The target was a phage protein of the HK97 gp10 family from Anaerovibrio.

Target sequence: MAKQKFLDNTTLKLISEKVSEKTKEALKESAELLVNEAKSRCPVDSGRLRDSIHAVKRKGGVKYQVVADAKDDQGRYYGRIVEYSPKINRPFMYPAMDSLREQIKDKLINAVRDGLKR

Starting minibinder: MSRRRRSEREIERLLREAERLIAAIAEEAGGDPEAVRRAIERDRDGELGRILFPLAEAIARDGVEVVLPP

Computed backbone of the complex, before any changes:
Amino acid sequence: MAKQKFLDNTTLKLISEKVSEKTKEALKESAELLVNEAKSRCPVDSGRLRDSIHAVKRKGGVKYQVVADAKDDQGRYYGRIVEYSPKINRPFMYPAMDSLREQIKDKLINAVRDGLKR
Amino acid sequence: MSRRRRSEREIERLLREAERLIAAIAEEAGGDPEAVRRAIERDRDGELGRILFPLAEAIARDGVEVVLPP
Repeated sequence: MAKQKFLDNTTLKLISEKVSEKTKEALKESAELLVNEAKSRCPVDSGRLRDSIHAVKRKGGVKYQVVADAKDDQGRYYGRIVEYSPKINRPFMYPAMDSLREQIKDKLINAVRDGLKR
Repeated sequence: MSRRRRSEREIERLLREAERLIAAIAEEAGGDPEAVRRAIERDRDGELGRILFPLAEAIARDGVEVVLPP
């Protein structure tokens, strides 16, 4: 009992906090990679849609949303229309995510490994 | 129950499993914090690593998402 309380309050806290910080850093970097990749794939007309692509931190940094939230002159979002239009045929957000999925997984694996060091 | 809530519980469960394994390693090391850190570092690619891949995959799967507002 005393050994478990000591480990829970001292050693486990130090290890868990470092793992948490490293995974939050990796998630932020992953979201930034996704923003840049989605921008590179985005159809360039006025640049409004591309420039709207950005990352939003959620749940204290354990989740990031990459958003394309440009609006037309009537205030309506149109990123979804561009993504799924067969006439435009230039999806940009989901292909960017698909292309980065393995790299993001590797970054998270390495972040957890690094968090377990000292 | 939504997939997000199931996934969040899976991450929490995997974190508890990692903490339980670390506690077992620490008990084997005799409770010395520095010996525990050394044992964990040596086991990073061993038994503790067998938890790391599922945990990292769950965090990667649910930690970054695309949003296109309607």

All structures and binding effects described here were computed, not measured in the laboratory.

## Variant 1: positions 52, 63, 69

For the binder variant with leucine 52 to tryptophan, glycine 63 to valine and proline 69 to tryptophan, predicted affinity fell sharply. No reliable complex emerged. All three positions already touched the target, so added bulk may have crowded the interface.

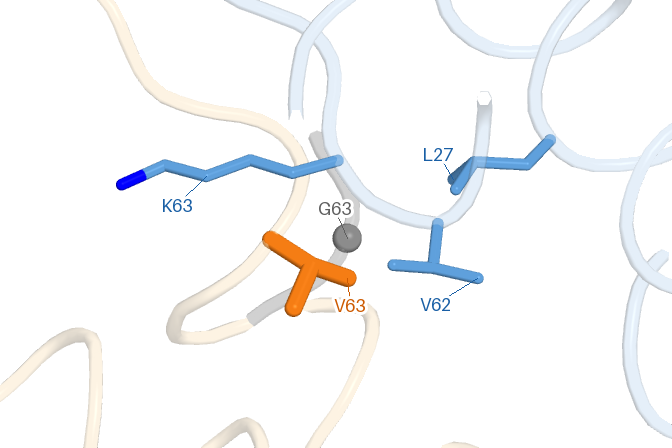
Glycine 63 to valine near target Leu27, Val62 and Lys63, with the old side chain gray, the new orange and target residues blue. Only one of the repeated predictions is pictured each time, with dashes for its possible hydrogen bonds; some don't hold up in repeat predictions, and the text doesn't count them.

## Variant 2: positions 59, 60

With isoleucine 59 to valine and alanine 60 to aspartate, the modelled interaction suffered, and the binder's placement became uncertain. Both original residues had rested against target Leu108, a greasy neighbor probably ill served by a shorter side chain or a charge.

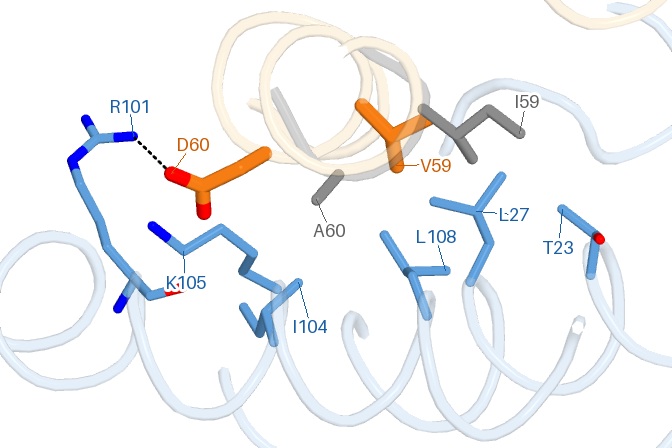
Isoleucine 59 to valine and alanine 60 to aspartate near target Thr23, Leu27 and Leu108.

## Variant 3: positions 34, 56, 69

With glutamate 34 to tryptophan, alanine 56 to tryptophan and proline 69 to leucine, the binder was predicted to hold far less firmly. It found no convincing position. Binder Ala56 had nestled against target Leu108 and Ile109, perhaps leaving no room for tryptophan.

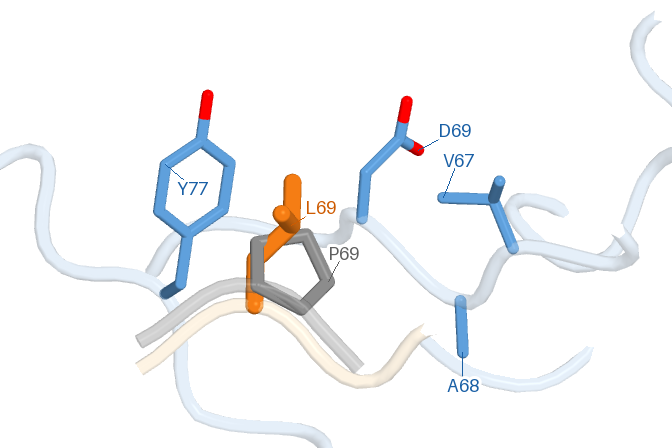
Proline 69 to leucine near target Val67, Asp69 and Tyr77.

## Variant 4: positions 37, 63

Applied to the starting design, arginine 37 to isoleucine and glycine 63 to tyrosine disfavored predicted binding. Binder Arg37 had lacked a steady partner, while Gly63 had made a backbone hydrogen bond to target Tyr64. Without a dependable structure, the cause stayed unclear.

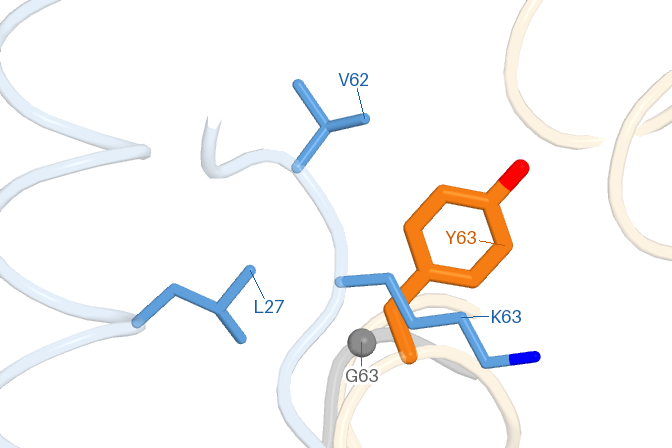
Glycine 63 to tyrosine near target Leu27, Val62 and Lys63.

## Variant 5: positions 44, 57, 62

For arginine 44 to proline, glutamate 57 to valine and aspartate 62 to tyrosine, computed affinity held steady, and the starting design was retained. Binder Val57 still touched target Lys105 but could not form a salt bridge, while Pro44 removed a positive charge near target Lys117. These effects may have cancelled.

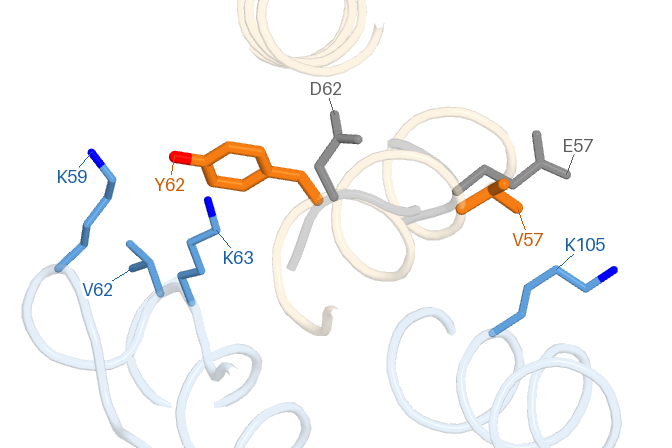
Glutamate 57 to valine and aspartate 62 to tyrosine near target Lys63 and Lys105.

## Variant 6: positions 37, 53, 64

With arginine 37 to glutamate, phenylalanine 53 to proline and valine 64 to leucine, the modelled interaction benefited, making this the best design so far. Binder Leu64 reached target Ala31 and Ile104, where valine had touched Met97. Binder Glu37 met target Lys117, a suitable opposite charge, and Pro53 kept target Ile109 but lost Arg113. Deeper packing and better charge matching could both have helped.

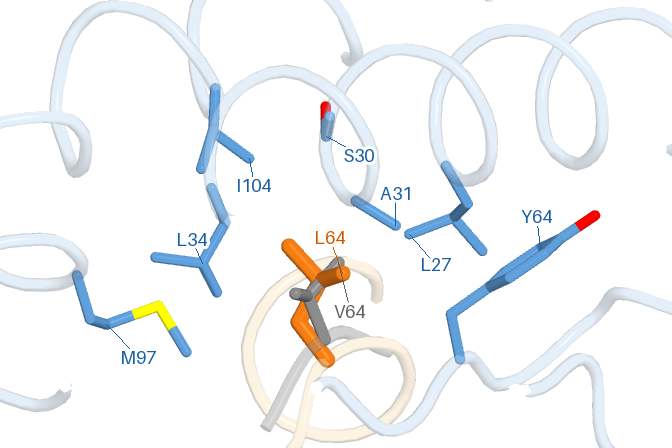
Valine 64 to leucine near target Ala31, Met97 and Ile104.

## Variant 7: positions 27, 52, 64

With glutamate 27 to valine, leucine 52 to phenylalanine and leucine 64 to aspartate, the binder's predicted hold was much weaker. No trustworthy arrangement formed. Burying aspartate against nonpolar target Ala31 and Ile104 would be costly, although the other substitutions may have contributed.

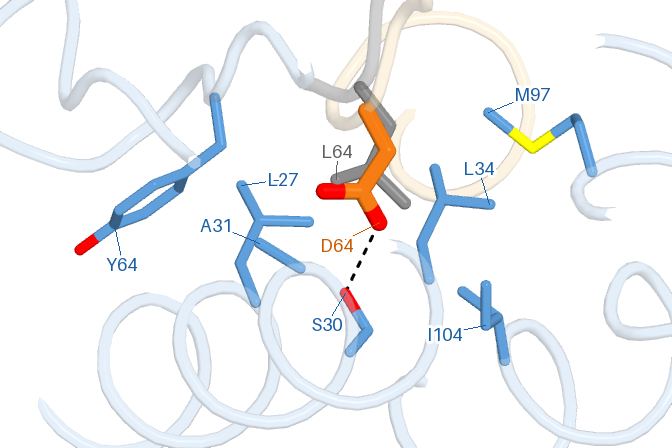
Leucine 64 to aspartate near target Ala31 and Ile104.

## Variant 8: positions 23, 26, 37

Applied to the best design so far, alanine 23 to glycine, alanine 26 to serine and glutamate 37 to leucine disfavored modelled binding. Both binder alanines had packed against target Leu7, and neither replacement did. Binder Leu37 still touched target Lys117 but no longer complemented its charge.

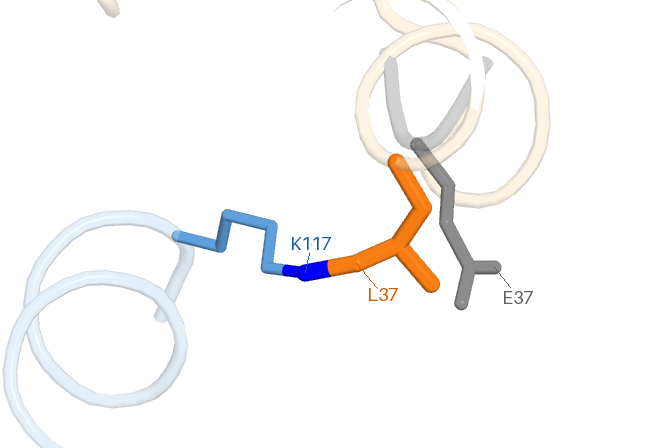
Glutamate 37 to leucine beside target Lys117, with the old binder superimposed on the new pose.

## Variant 9: positions 22, 70

For isoleucine 22 to leucine and proline 70 to glutamine, predicted affinity improved, and both were carried forward. Binder residue 22 shifted from target Leu116 to Ile15, and Ala26 picked up target Phe6, suggesting a better-seated first helix. Binder Gln70 lay against target Arg80, as proline had.

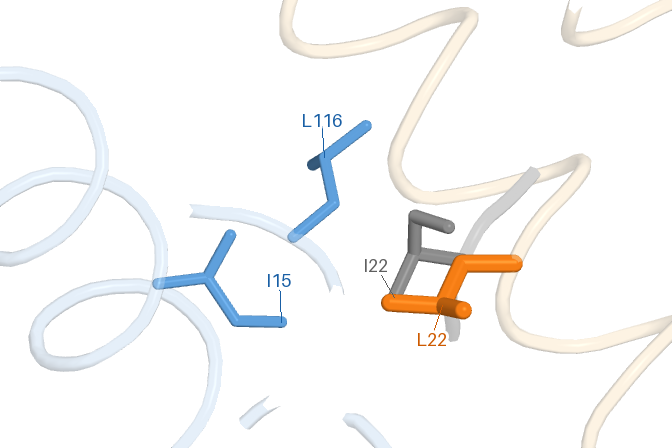
Isoleucine 22 to leucine near target Ile15 and Leu116.

## Variant 10: positions 64, 68

With leucine 64 to aspartate and leucine 68 to tyrosine, the computed interaction suffered badly. Binder Asp64 only grazed target Ser30, Ala31 and Ile104, and Val67 lost its backbone hydrogen bond to target Ala68. Binder Tyr68 gained a hydrogen bond to target Glu83, apparently too little to compensate.

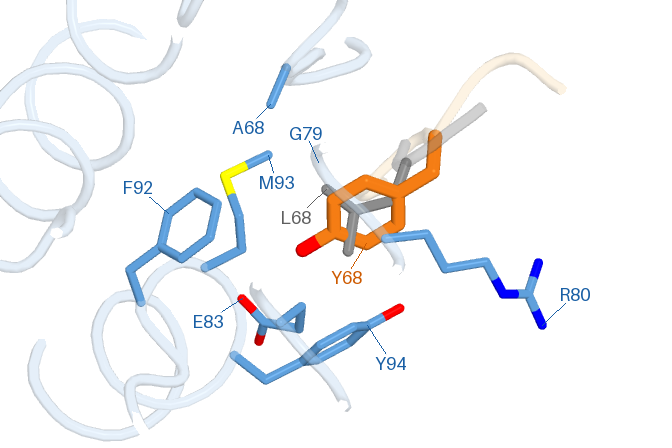
Leucine 68 to tyrosine near target Arg80, Glu83 and Met93.

## Variant 11: positions 20, 62

With arginine 20 to tyrosine and aspartate 62 to valine, the binder was predicted to hold more firmly, and both were kept. The contacts explained little: binder Tyr20 just brushed target Leu12, and Val62, like the aspartate, scarcely reached target Lys63.

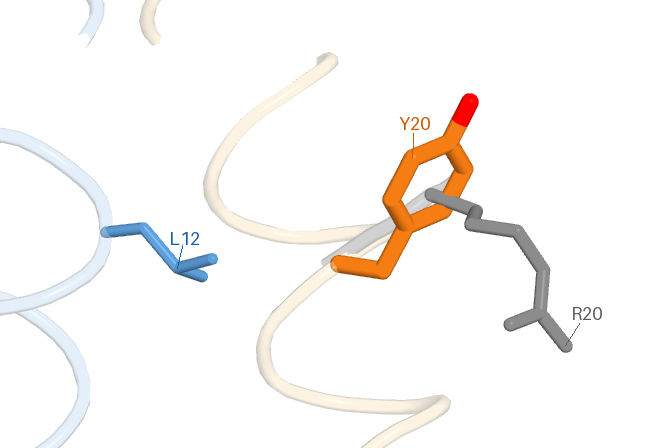
Arginine 20 to tyrosine near target Leu12.

## Variant 12: positions 8, 52, 64

Applied to the best design so far, glutamate 8 to tryptophan, leucine 52 to glutamine and leucine 64 to valine strongly disfavored predicted binding. Binder Val64 retreated to target Met97, abandoning Leu27, Ser30, Ala31 and Ile104. Binder Gln52 hydrogen-bonded to target Arg113 but lost Ile109, as did Pro53. Lost hydrophobic packing probably outweighed binder Trp8's new contacts with target Lys59 and Val62.

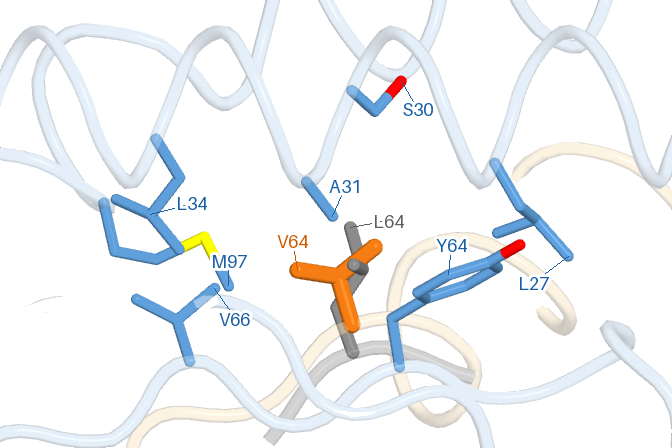
Leucine 64 to valine near target Leu27, Ala31 and Met97.

## Variant 13: positions 59, 63, 68

For isoleucine 59 to methionine, glycine 63 to tyrosine and leucine 68 to phenylalanine, modelled affinity improved, and all three were adopted. Binder Met59 released target Leu27, which Tyr63 now covered along with target Val62 and Lys63, keeping its backbone hydrogen bond. Binder Phe68 added target Ala68 and Phe92 to leucine's contacts. The same tyrosine had accompanied a loss in variant 4, so its value may depend on its surroundings.

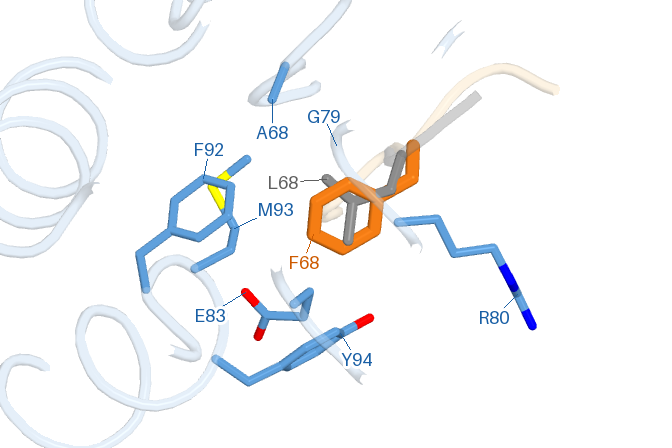
Leucine 68 to phenylalanine near target Ala68, Phe92 and Met93.

## Variant 14: positions 44, 66

With arginine 44 to leucine and valine 66 to leucine, the predicted interaction was essentially unaffected, and neither was kept. Binder Leu44 removed a like charge beside target Arg113, and Leu66 added target Val66 and Met97. Losses elsewhere, including binder Glu8's salt bridge with target Lys59, may have offset this.

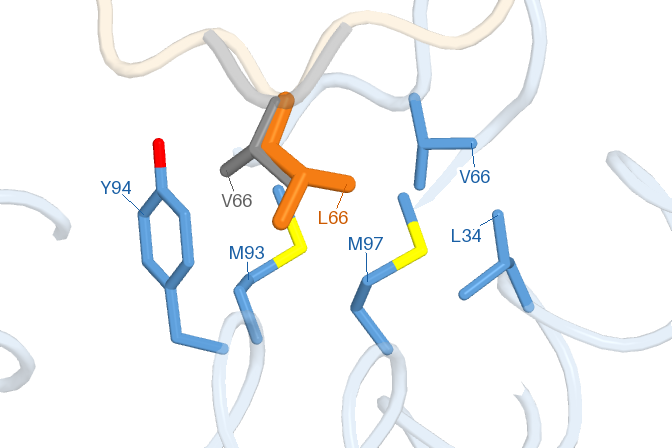
Valine 66 to leucine near target Val66, Met93, Tyr94 and Met97.

## Variant 15: positions 7, 52, 66

With serine 7 to leucine, leucine 52 to valine and valine 66 to leucine, the binder held less firmly in the prediction. Binder Leu7 found no steady partner, and Leu66 packed as in variant 14. Binder Val52 kept target Ile109, Val112 and Arg113, though perhaps more loosely, and the first helix lost contacts with target Leu7, Lys59 and Val112.

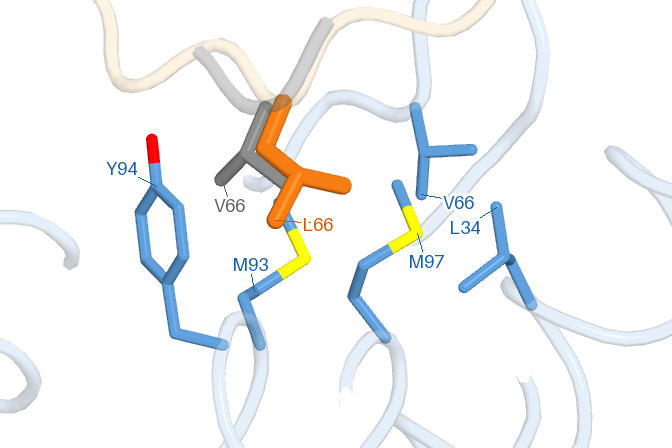
Valine 66 to leucine near target Leu34, Tyr94 and Met97.

## Variant 16: positions 64, 65

Applied to the best design so far, leucine 64 to aspartate and glutamate 65 to tyrosine heavily disfavored computed binding. No credible complex remained. Aspartate again replaced a well-packed leucine, and tyrosine could not reproduce binder Glu65's salt bridge with target Lys63.

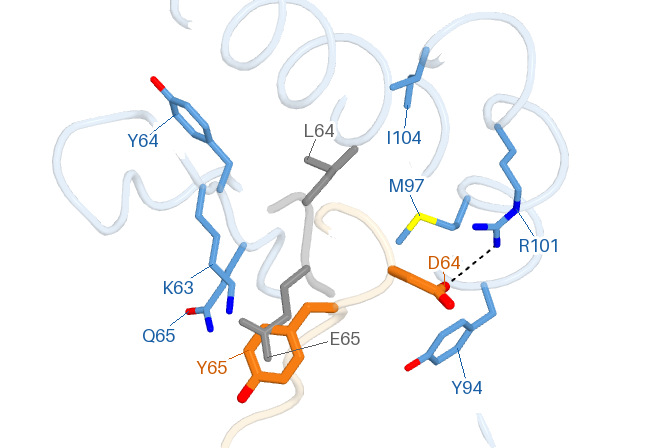
Leucine 64 to aspartate and glutamate 65 to tyrosine near target Lys63, Gln65 and Ile104.

## Variant 17: positions 57, 59

For glutamate 57 to methionine and methionine 59 to glycine, predicted affinity dropped steeply, with no reliable placement. Glycine removed the side chain resting on target Thr23 and Leu108 and could loosen the helix. It seemed the likelier cause, since variant 5 had tolerated losing binder Glu57.

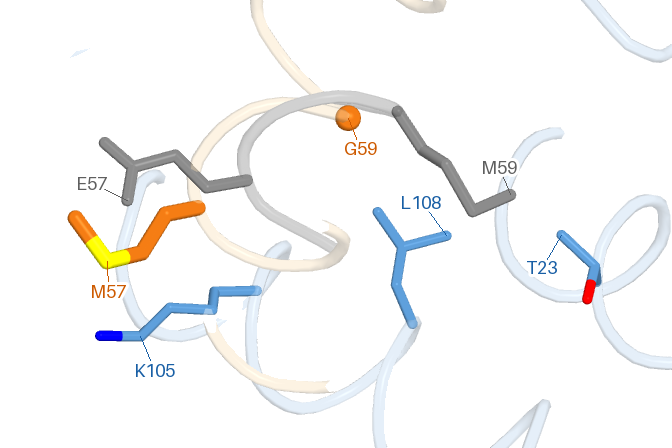
Glutamate 57 to methionine and methionine 59 to glycine near target Thr23, Lys105 and Leu108.

## Variant 18: positions 8, 28, 68

With glutamate 8 to methionine, glutamate 28 to aspartate and phenylalanine 68 to isoleucine, the modelled interaction suffered. Salt bridges to target Lys59 and Lys5 disappeared, the latter perhaps because aspartate was too short. Binder Ile68 also lost target Ala68 and Phe92.

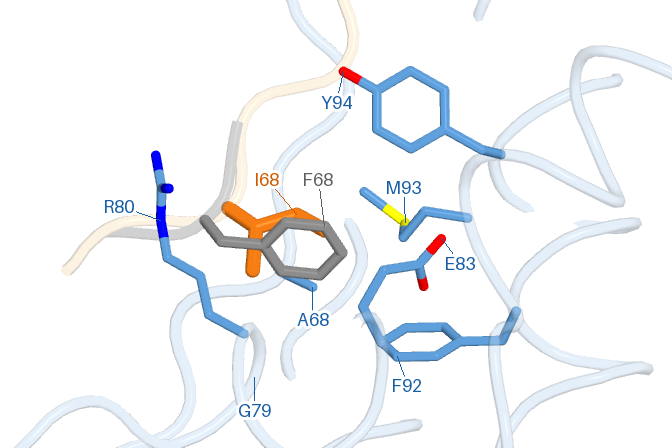
Phenylalanine 68 to isoleucine near target Ala68, Phe92 and Met93.

## What the target wants

The best design overall was variant 13, which included the substitutions from variants 6, 9 and 11 and was predicted to bind far better than the start.

Final sequence: MSRRRRSEREIERLLREAEYLLAAIAEEAGGDPEAVERAIERDRDGELGRILPPLAEAMARVYLEVVFPQ

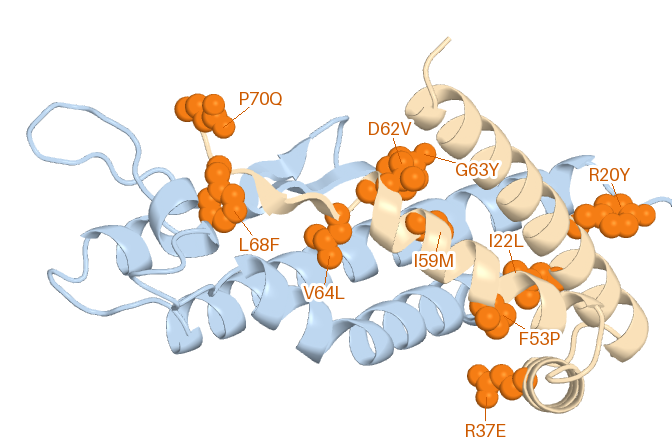
The final complex, with the target pale blue, the binder pale orange and side chains changed from the start as orange spheres.

The predictions favored a binder strand paired through its backbone with target Tyr64, Val66 and Ala68, flanked by hydrophobic side chains. On the binder, that meant leucine at 64 reaching target Ala31 and Ile104, tyrosine at 63 over target Leu27, and phenylalanine at 68 against target Phe92 and Met93. Against the target's helices, they favored leucines at 22 and 52, methionine at 59 and small alanines at 23 and 56. Binder glutamates 8, 28, 37 and 65 matched target Lys59, Lys5, Lys117 and Lys63.

The predictions argued against aspartate or valine at binder position 64, replacing Leu52, shortening residue 59 and adding bulk at 56 or 69. Because substitutions always came in groups, each preference remained an inference.